Designing a minibinder against a nitrite reductase

How does a small protein grip a surface where charged side chains, greasy rings and exposed backbone lie side by side? This site on nitrite reductase (NO-forming) from Bacteroidota offers all three, spread over helices and loops. A binder must cover nonpolar surface while compensating any polar group it takes out of water.

The target, possibly one domain of the enzyme: MKQPLITSFCFLAMFSCQPKAEKESIANGKEVYITNCISCHQPDGQGIEGIYPSLLKSDDITRSQTERTVTLIQFGSGFEGGMKPIMLTDKEITDVINYIQNTWQNKAPFLTKTELKQF

The starting binder, 63 residues with three helices: SRYWRYRRLFYRLLRRAGRPPEHTKEAIARFLAEGPPISEEERAALEALLEEVPEHEEEDRRW

Structure prediction before any mutation:
């Protein structure tokens, strides 16, 4: 039964081309997170109870939740004393979203810069 | 949902008008009534947004 491994290898090789770009996005996004987000939301994304909300989601993250996160980054919450907008390039926003939404327990389809521009 | 797409549109319209970000029902209604001219499509989106703001307000206040 040696050919199932060869088939799996070819299948994994095809997916390896896509996962490289996604891994790079997550790695770049981690740097953006450390620079811009970590002081409030903490290294584990849990924030601080009663002060800074958790970024962790129990269920798969929806497109609508991704749009909300982009909105908070670009425009802030709109509340006095709430989250302020963060001046990031579209690439930096894309990458930090991919880090946040696919780190810890979070899982979401990867965001592309093209999709971000369509928001 | 369309809520966040319409909310992002409202924020872009506010920024274009030189105003700070807002998202309360009152702010949206005021913009529709007294704001600068906008397209028919933009107006429809803000009217839809206005109907959905109460459903999102509790969670948004935590941010």
């Amino acid at each position: 039964m040696k050919q199932p491994l060869i088939t799996s290898f070819c299948f994994l090789a095809m997916f390896s081309c896509q996962p490289k770009a996604e891994k790079e996005s997550i790695a770049n996004g981690k740097e953006v997170y450390i620079t811009n987000c970590i002081s409030c939301h903490q290294p584990d994304g849990q924030g601080i109870e009663g002060i800074y909300p958790s970024l962790l989601k129990s269920d798969d993250i929806t497109r609508s939740q991704t749009e909300r996160t982009v909105t908070l980054i670009q425009f802030g919450s709109g509340f006095e004393g709430g989250m302020k907008p963060i001046m990031l390039t579209d690439k930096e926003i894309t990458d930090v979203i991919n880090y946040i939404q696919n780190t810890w327990q979070n899982k979401a389809p990867f965001l592309t810069k093209t999709e971000l521009k369509q928001f | 949902s369309r809520y966040w797409r319409y909310r992002r549109l409202f924020y872009r319209l506010l920024r274009r008008a030189g105003r700070p970000p807002e998202h309360t029902k009152e702010a949206i209604a005021r913009f529709l009534a007294e704001g600068p001219p906008i397209s028919e499509e933009e107006r429809a989106a803000l009217e839809a947004l206005l109907e959905e703001v109460p459903e999102h307000e509790e969670e948004d206040r935590r941010w």

Every structure and effect on binding here is computed rather than measured, a judgment drawn from a predicted interface. Each round alters the parent sequence, meaning the best binder so far.

The first substitution is E to A at position 55, in the binder's third helix, where glutamate has no lasting contact with the target. Does it give better affinity than the starting design has?

Yes, far better predicted affinity, and A55 is carried forward. Alanine makes no lasting contact either. Binder R8 replaces W4 against target E67, and binder D60 loses its salt bridge to target R68, which hardly explains the gain. Perhaps alanine steadies the helix or eases repulsion in this acidic stretch.

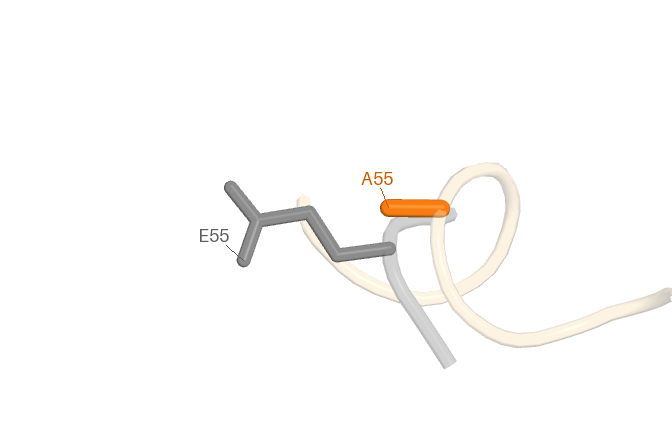
E to A at position 55, with no target residue near enough to draw; close-ups show old side chains gray, new ones orange and target residues blue. In every panel, a dashed line is a polar contact in that particular model; the discussion ignores those that don't recur across predictions.

Next come R to V at position 7, P to Y at position 21 and E to V at position 22. Binder R7 hydrogen-bonds to the backbone of target S77, P21 rests on target F75, and E22 has no regular partner. Would these substitutions hurt binding?

No, they are predicted to help, and all three join the parent sequence. Y21 still lies against target F75, while V7 and V22 graze target T71 and G78 respectively. Binder W4 regains target E67 and binder T24 meets target F79, although some hydrogen bonds disappear. Added packing may outweigh those losses, but no single substitution can be credited.

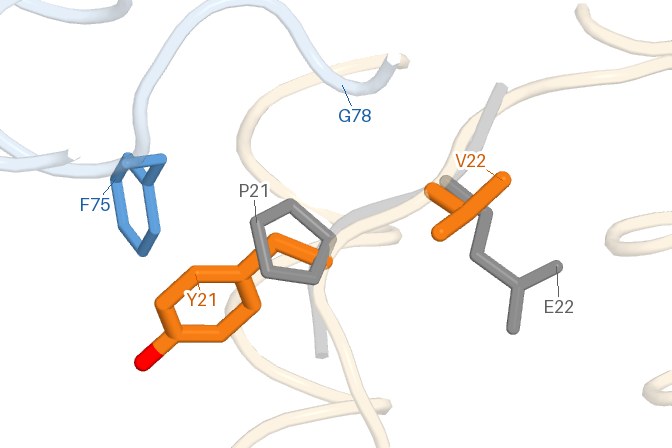
P to Y at position 21 and E to V at position 22, with target F75 and G78.

Consider F to Y at position 10, H to F at position 23 and R to A at position 30. Only H23, in a binder loop, consistently touches the target, at F79. Is the combination enhancing, neutral or detrimental?

Neutral in the prediction, so the parent sequence stands. F23 lies against target G78 and F79 and makes a backbone-to-backbone hydrogen bond with G78, while binder T24 loses F79. The new contacts bring no evident net benefit.

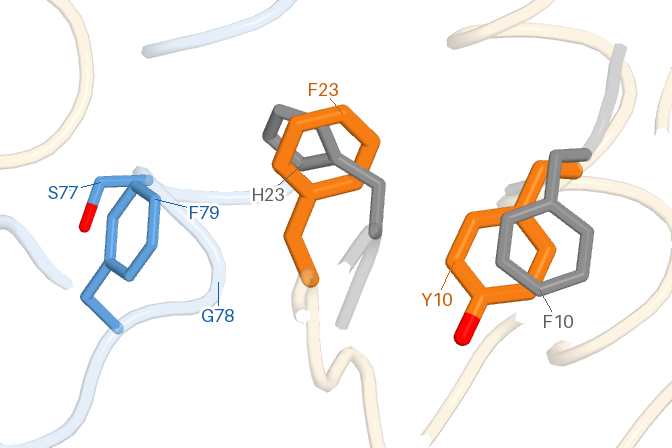
H to F at position 23 and F to Y at position 10, with target S77, G78 and F79.

Binder W4, in the first helix, covers target E67, R68 and T71. Is W to Q at position 4 an improvement or a regression?

Neither; predicted binding is on par, and W4 stays. Glutamine keeps E67 and R68 but loses T71, while binder H23 gains contact with target G78. The large ring appears dispensable here.

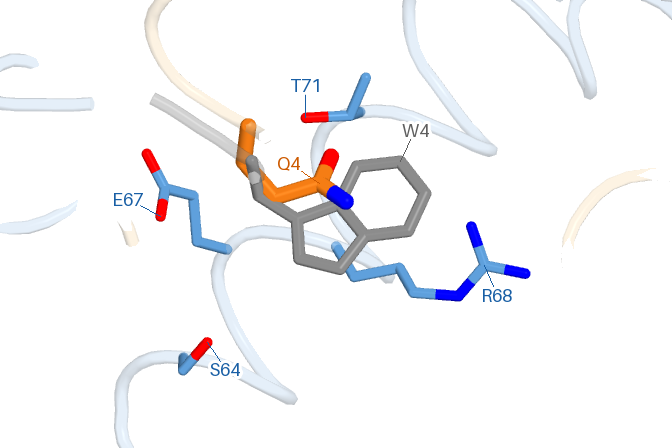
W to Q at position 4, with target S64, E67, R68 and T71.

This round combines R to S at position 8, Y to Q at position 11 and R to W at position 61. Binder R8 lies along target E67, T71 and F119 and hydrogen-bonds to T71 and Q74. Binder Y11 touches target T71 and F75, and binder R61 touches target F79. Is the result a stronger or weaker binder?

Far weaker by prediction, and it is dropped. No reliable bound arrangement emerges. Shortening R8 and removing the Y11 ring could undo the first helix's grip, but W61 may share the blame.

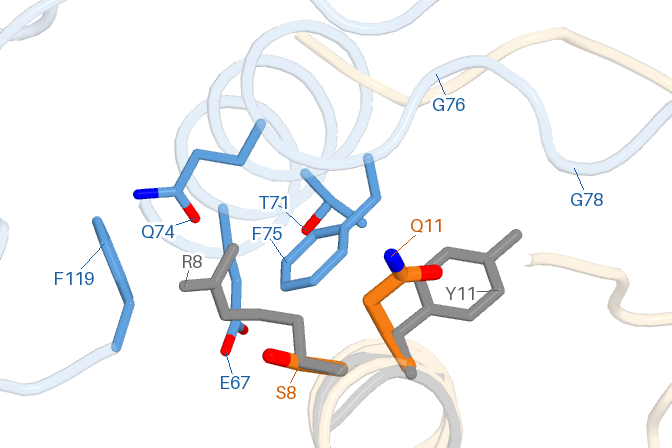
R to S at position 8 and Y to Q at position 11, laid onto the earlier pose, with target residues including E67, T71, Q74 and F75.

Binder R2, in the first helix, has no stable target partner. Does R to S at position 2 improve affinity?

No, computed affinity is about equal, and R2 remains. Serine finds no partner either, which probably explains the indifference.

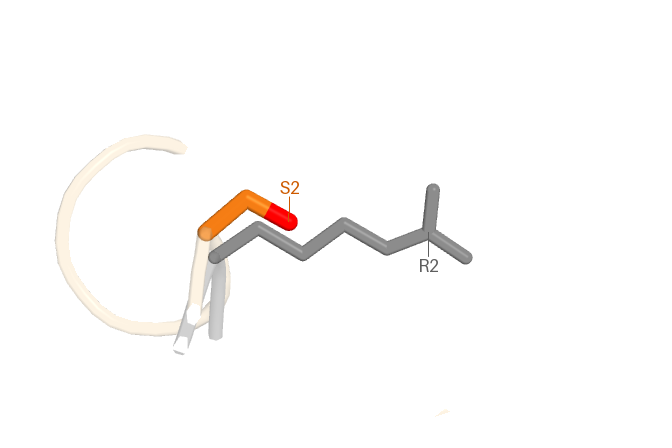
R to S at position 2, with no target residue near enough to draw.

The binder's terminal W63 nestles among target H41, P53, L55, R68 and L72, and its backbone hydrogen-bonds to that of target M83. Would W to D at position 63 hurt binding?

Yes, it is predicted to hurt badly, so W63 is kept. The variant cannot be placed on the target with confidence. A small, charged aspartate is presumably a poor replacement for a broad ring in this largely nonpolar pocket.

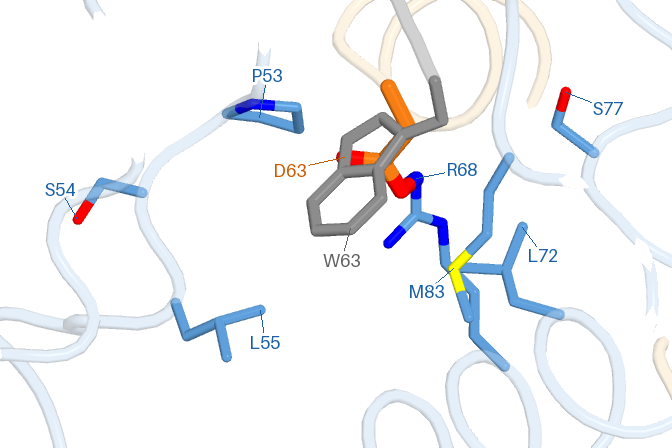
W to D at position 63, with target residues including P53, L55, R68, L72 and M83.

Binder Y11 sits against target T71 and F75. How would you classify Y to W at position 11: enhancing, neutral or detrimental?

Strongly detrimental to modelled affinity, and tyrosine stays. Tryptophan retains F75 but loses T71. Its bulkier ring may fit poorly against the target helix, suggesting that aromatic character alone is insufficient.

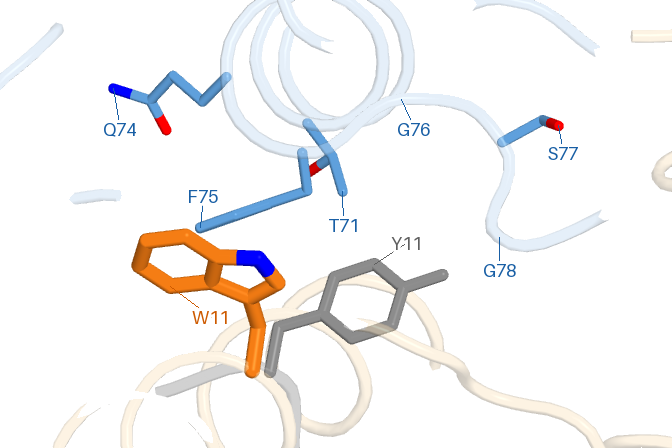
Y to W at position 11, with target residues including T71, Q74, F75 and S77.

Binder H23 leans on target F79. Is H to K at position 23 an improvement or a regression?

A predicted improvement, and K23 enters the parent sequence. Lysine lies along target G78 and F79, its backbone hydrogen-bonded to that of G78. Its flexible chain may suit this loop. However, the same bond appears in the neutral third and fourth rounds, so that bond alone does not explain the gain.

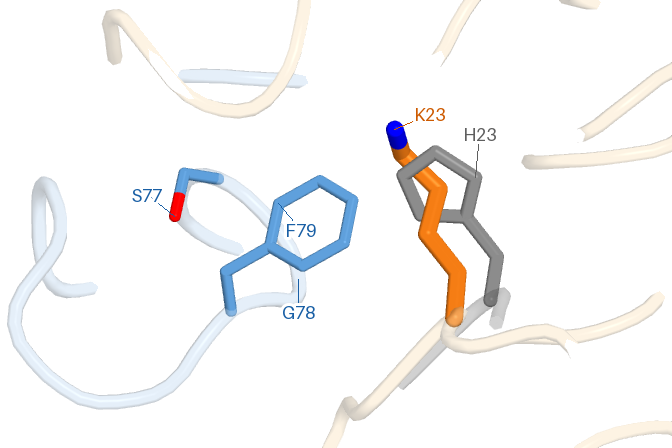
H to K at position 23, with target S77, G78 and F79.

Binder D60, in the third helix, also touches target F79. With D to E at position 60, would you call the binder stronger or weaker?

Neither; expected binding is comparable, and D60 stays. The longer glutamate keeps F79 and reaches target R68 to form a salt bridge. The cost of ordering and partly dehydrating these side chains may cancel the attraction.

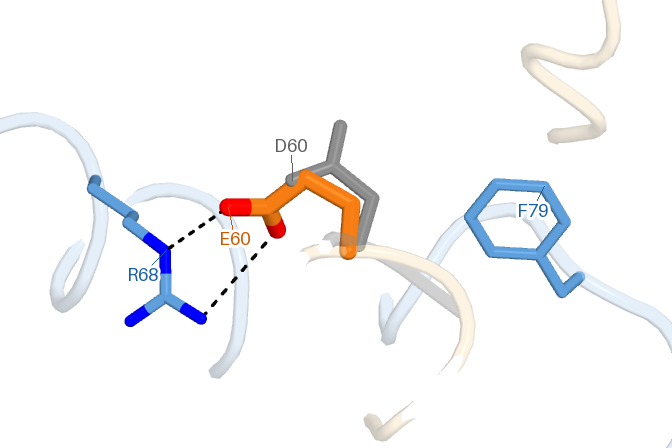
D to E at position 60, with target R68 and F79.

Now D to F at position 60 replaces that same aspartate beside target F79. Does it give better affinity?

No, predicted affinity is far poorer, and it is discarded. Phenylalanine still touches F79, so the contacts leave the loss unexplained. Since both acids are tolerated, the position may prefer negative charge near target R68, or lack room for a ring.

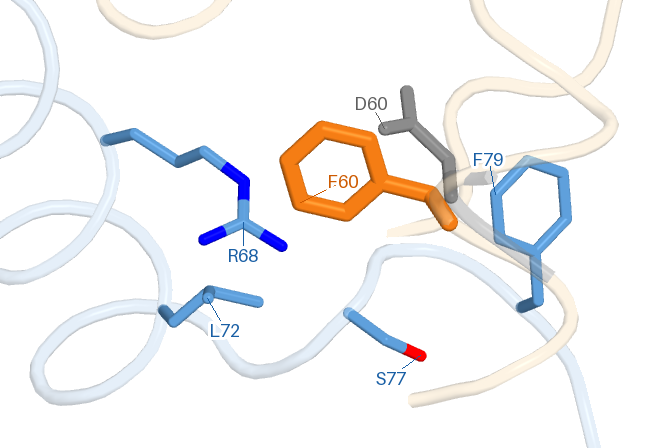
D to F at position 60, with target R68, L72, S77 and F79.

Binder R15, in the first helix, only brushes target F75. Would R to W at position 15 hurt binding?

No, the prediction shows no real effect, and R15 remains. Tryptophan forms no persistent contact, suggesting that this position is peripheral.

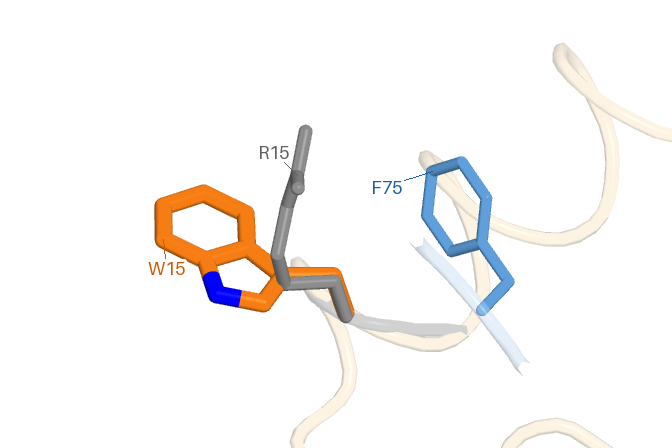
R to W at position 15, with target F75.

Binder R30, in the second helix, has no sustained target contact. Taken alone, is R to A at position 30 enhancing, neutral or detrimental?

Neutral for computed affinity, leaving the parent sequence unchanged. Alanine engages nothing on the target either, so the position probably lies outside the interface.

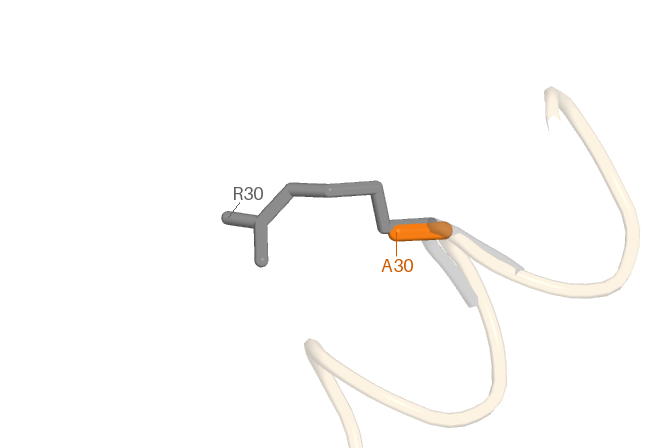
R to A at position 30, with no target residue near enough to draw.

Binder Y21 now touches target F75 and P85. Is Y to P at position 21, restoring the original loop residue, an improvement or a regression?

Neither; it is predicted to bind about as well, and Y21 stays. Proline keeps F75 and gives up P85. This hints that the second round's gain owes more to one or both valines, though neither is tested alone.

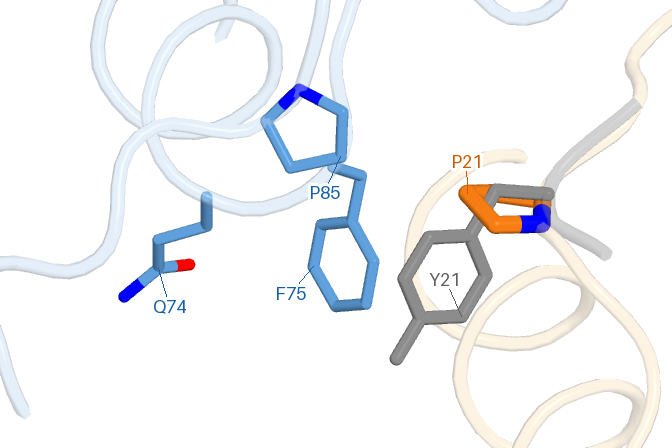
Y to P at position 21, with target Q74, F75 and P85.

W to I at position 63 replaces the ring lying among target H41, P53, L55, R68 and L72. Would the binder be stronger or weaker?

Much weaker in the prediction, so tryptophan stays. Isoleucine touches target R68, L72, S77 and M83 but loses H41, P53, L55 and the backbone bond to M83. Being hydrophobic is apparently not enough without tryptophan's reach and flat shape.

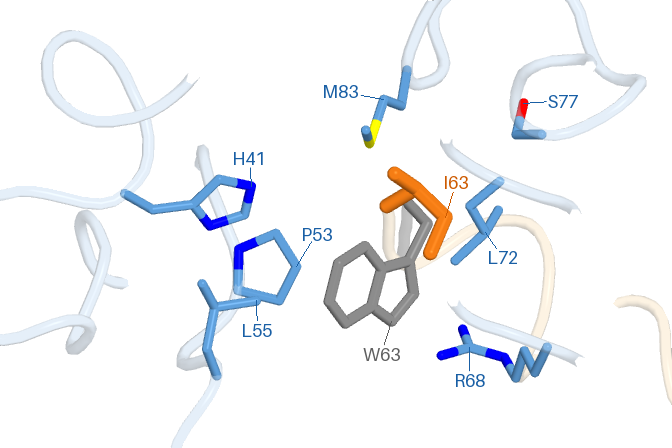
W to I at position 63, with target residues including H41, P53, L55, R68, L72 and M83.

Take R to T at position 8, Y to D at position 21 and W to Q at position 63. Binder R8 engages target E67, T71, Q74 and F119, binder Y21 meets target F75 and P85, and W63 occupies its pocket. Does this combination improve affinity?

No, predicted affinity is far poorer, and it is rejected. No dependable bound arrangement is found. Losing W63 could suffice, given its other replacements, but the three effects cannot be separated.

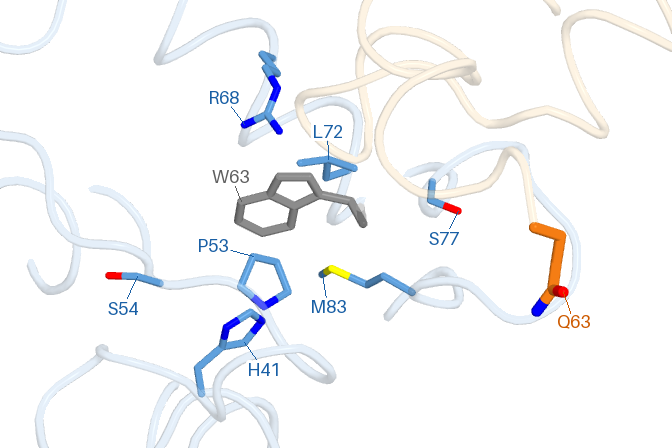
W to Q at position 63, laid onto the earlier pose, with target residues including H41, P53, R68, L72 and M83.

The best design carries V7, Y21, V22, K23 and A55. Its interface is confidently modelled, and it is predicted to bind far better than the start.

Its sequence: SRYWRYVRLFYRLLRRAGRPYVKTKEAIARFLAEGPPISEEERAALEALLEEVPAHEEEDRRW

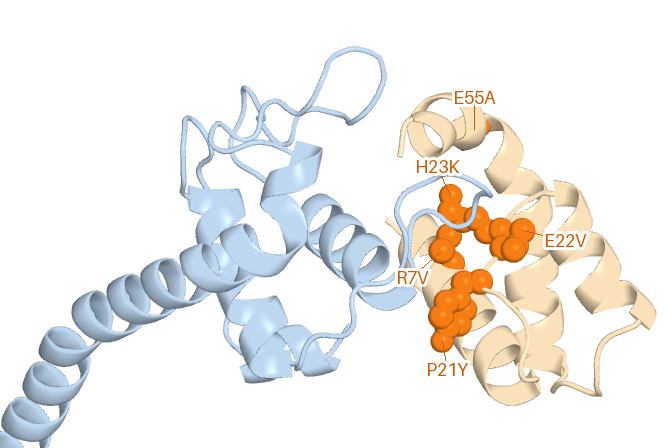
The final complex, with the target pale blue, the binder pale orange and side chains that differ from the start as orange spheres.

The predictions favor tryptophan at binder position 63, reaching target H41, P53 and L55, and tyrosine at 11, spanning target T71 and F75. Arginine at 8 supplies packing and hydrogen bonds, though its importance is never isolated. Along target G78 and F79 they favor lysine at binder position 23, with either acid at 60. Alanine at 55 helps without lasting contact, while positions 2, 4, 15, 21 and 30 tolerate the single substitutions tried. They argue against aspartate or isoleucine at 63, tryptophan at 11 and phenylalanine at 60: this target appears to reward a close fit at each position more than added hydrophobic bulk.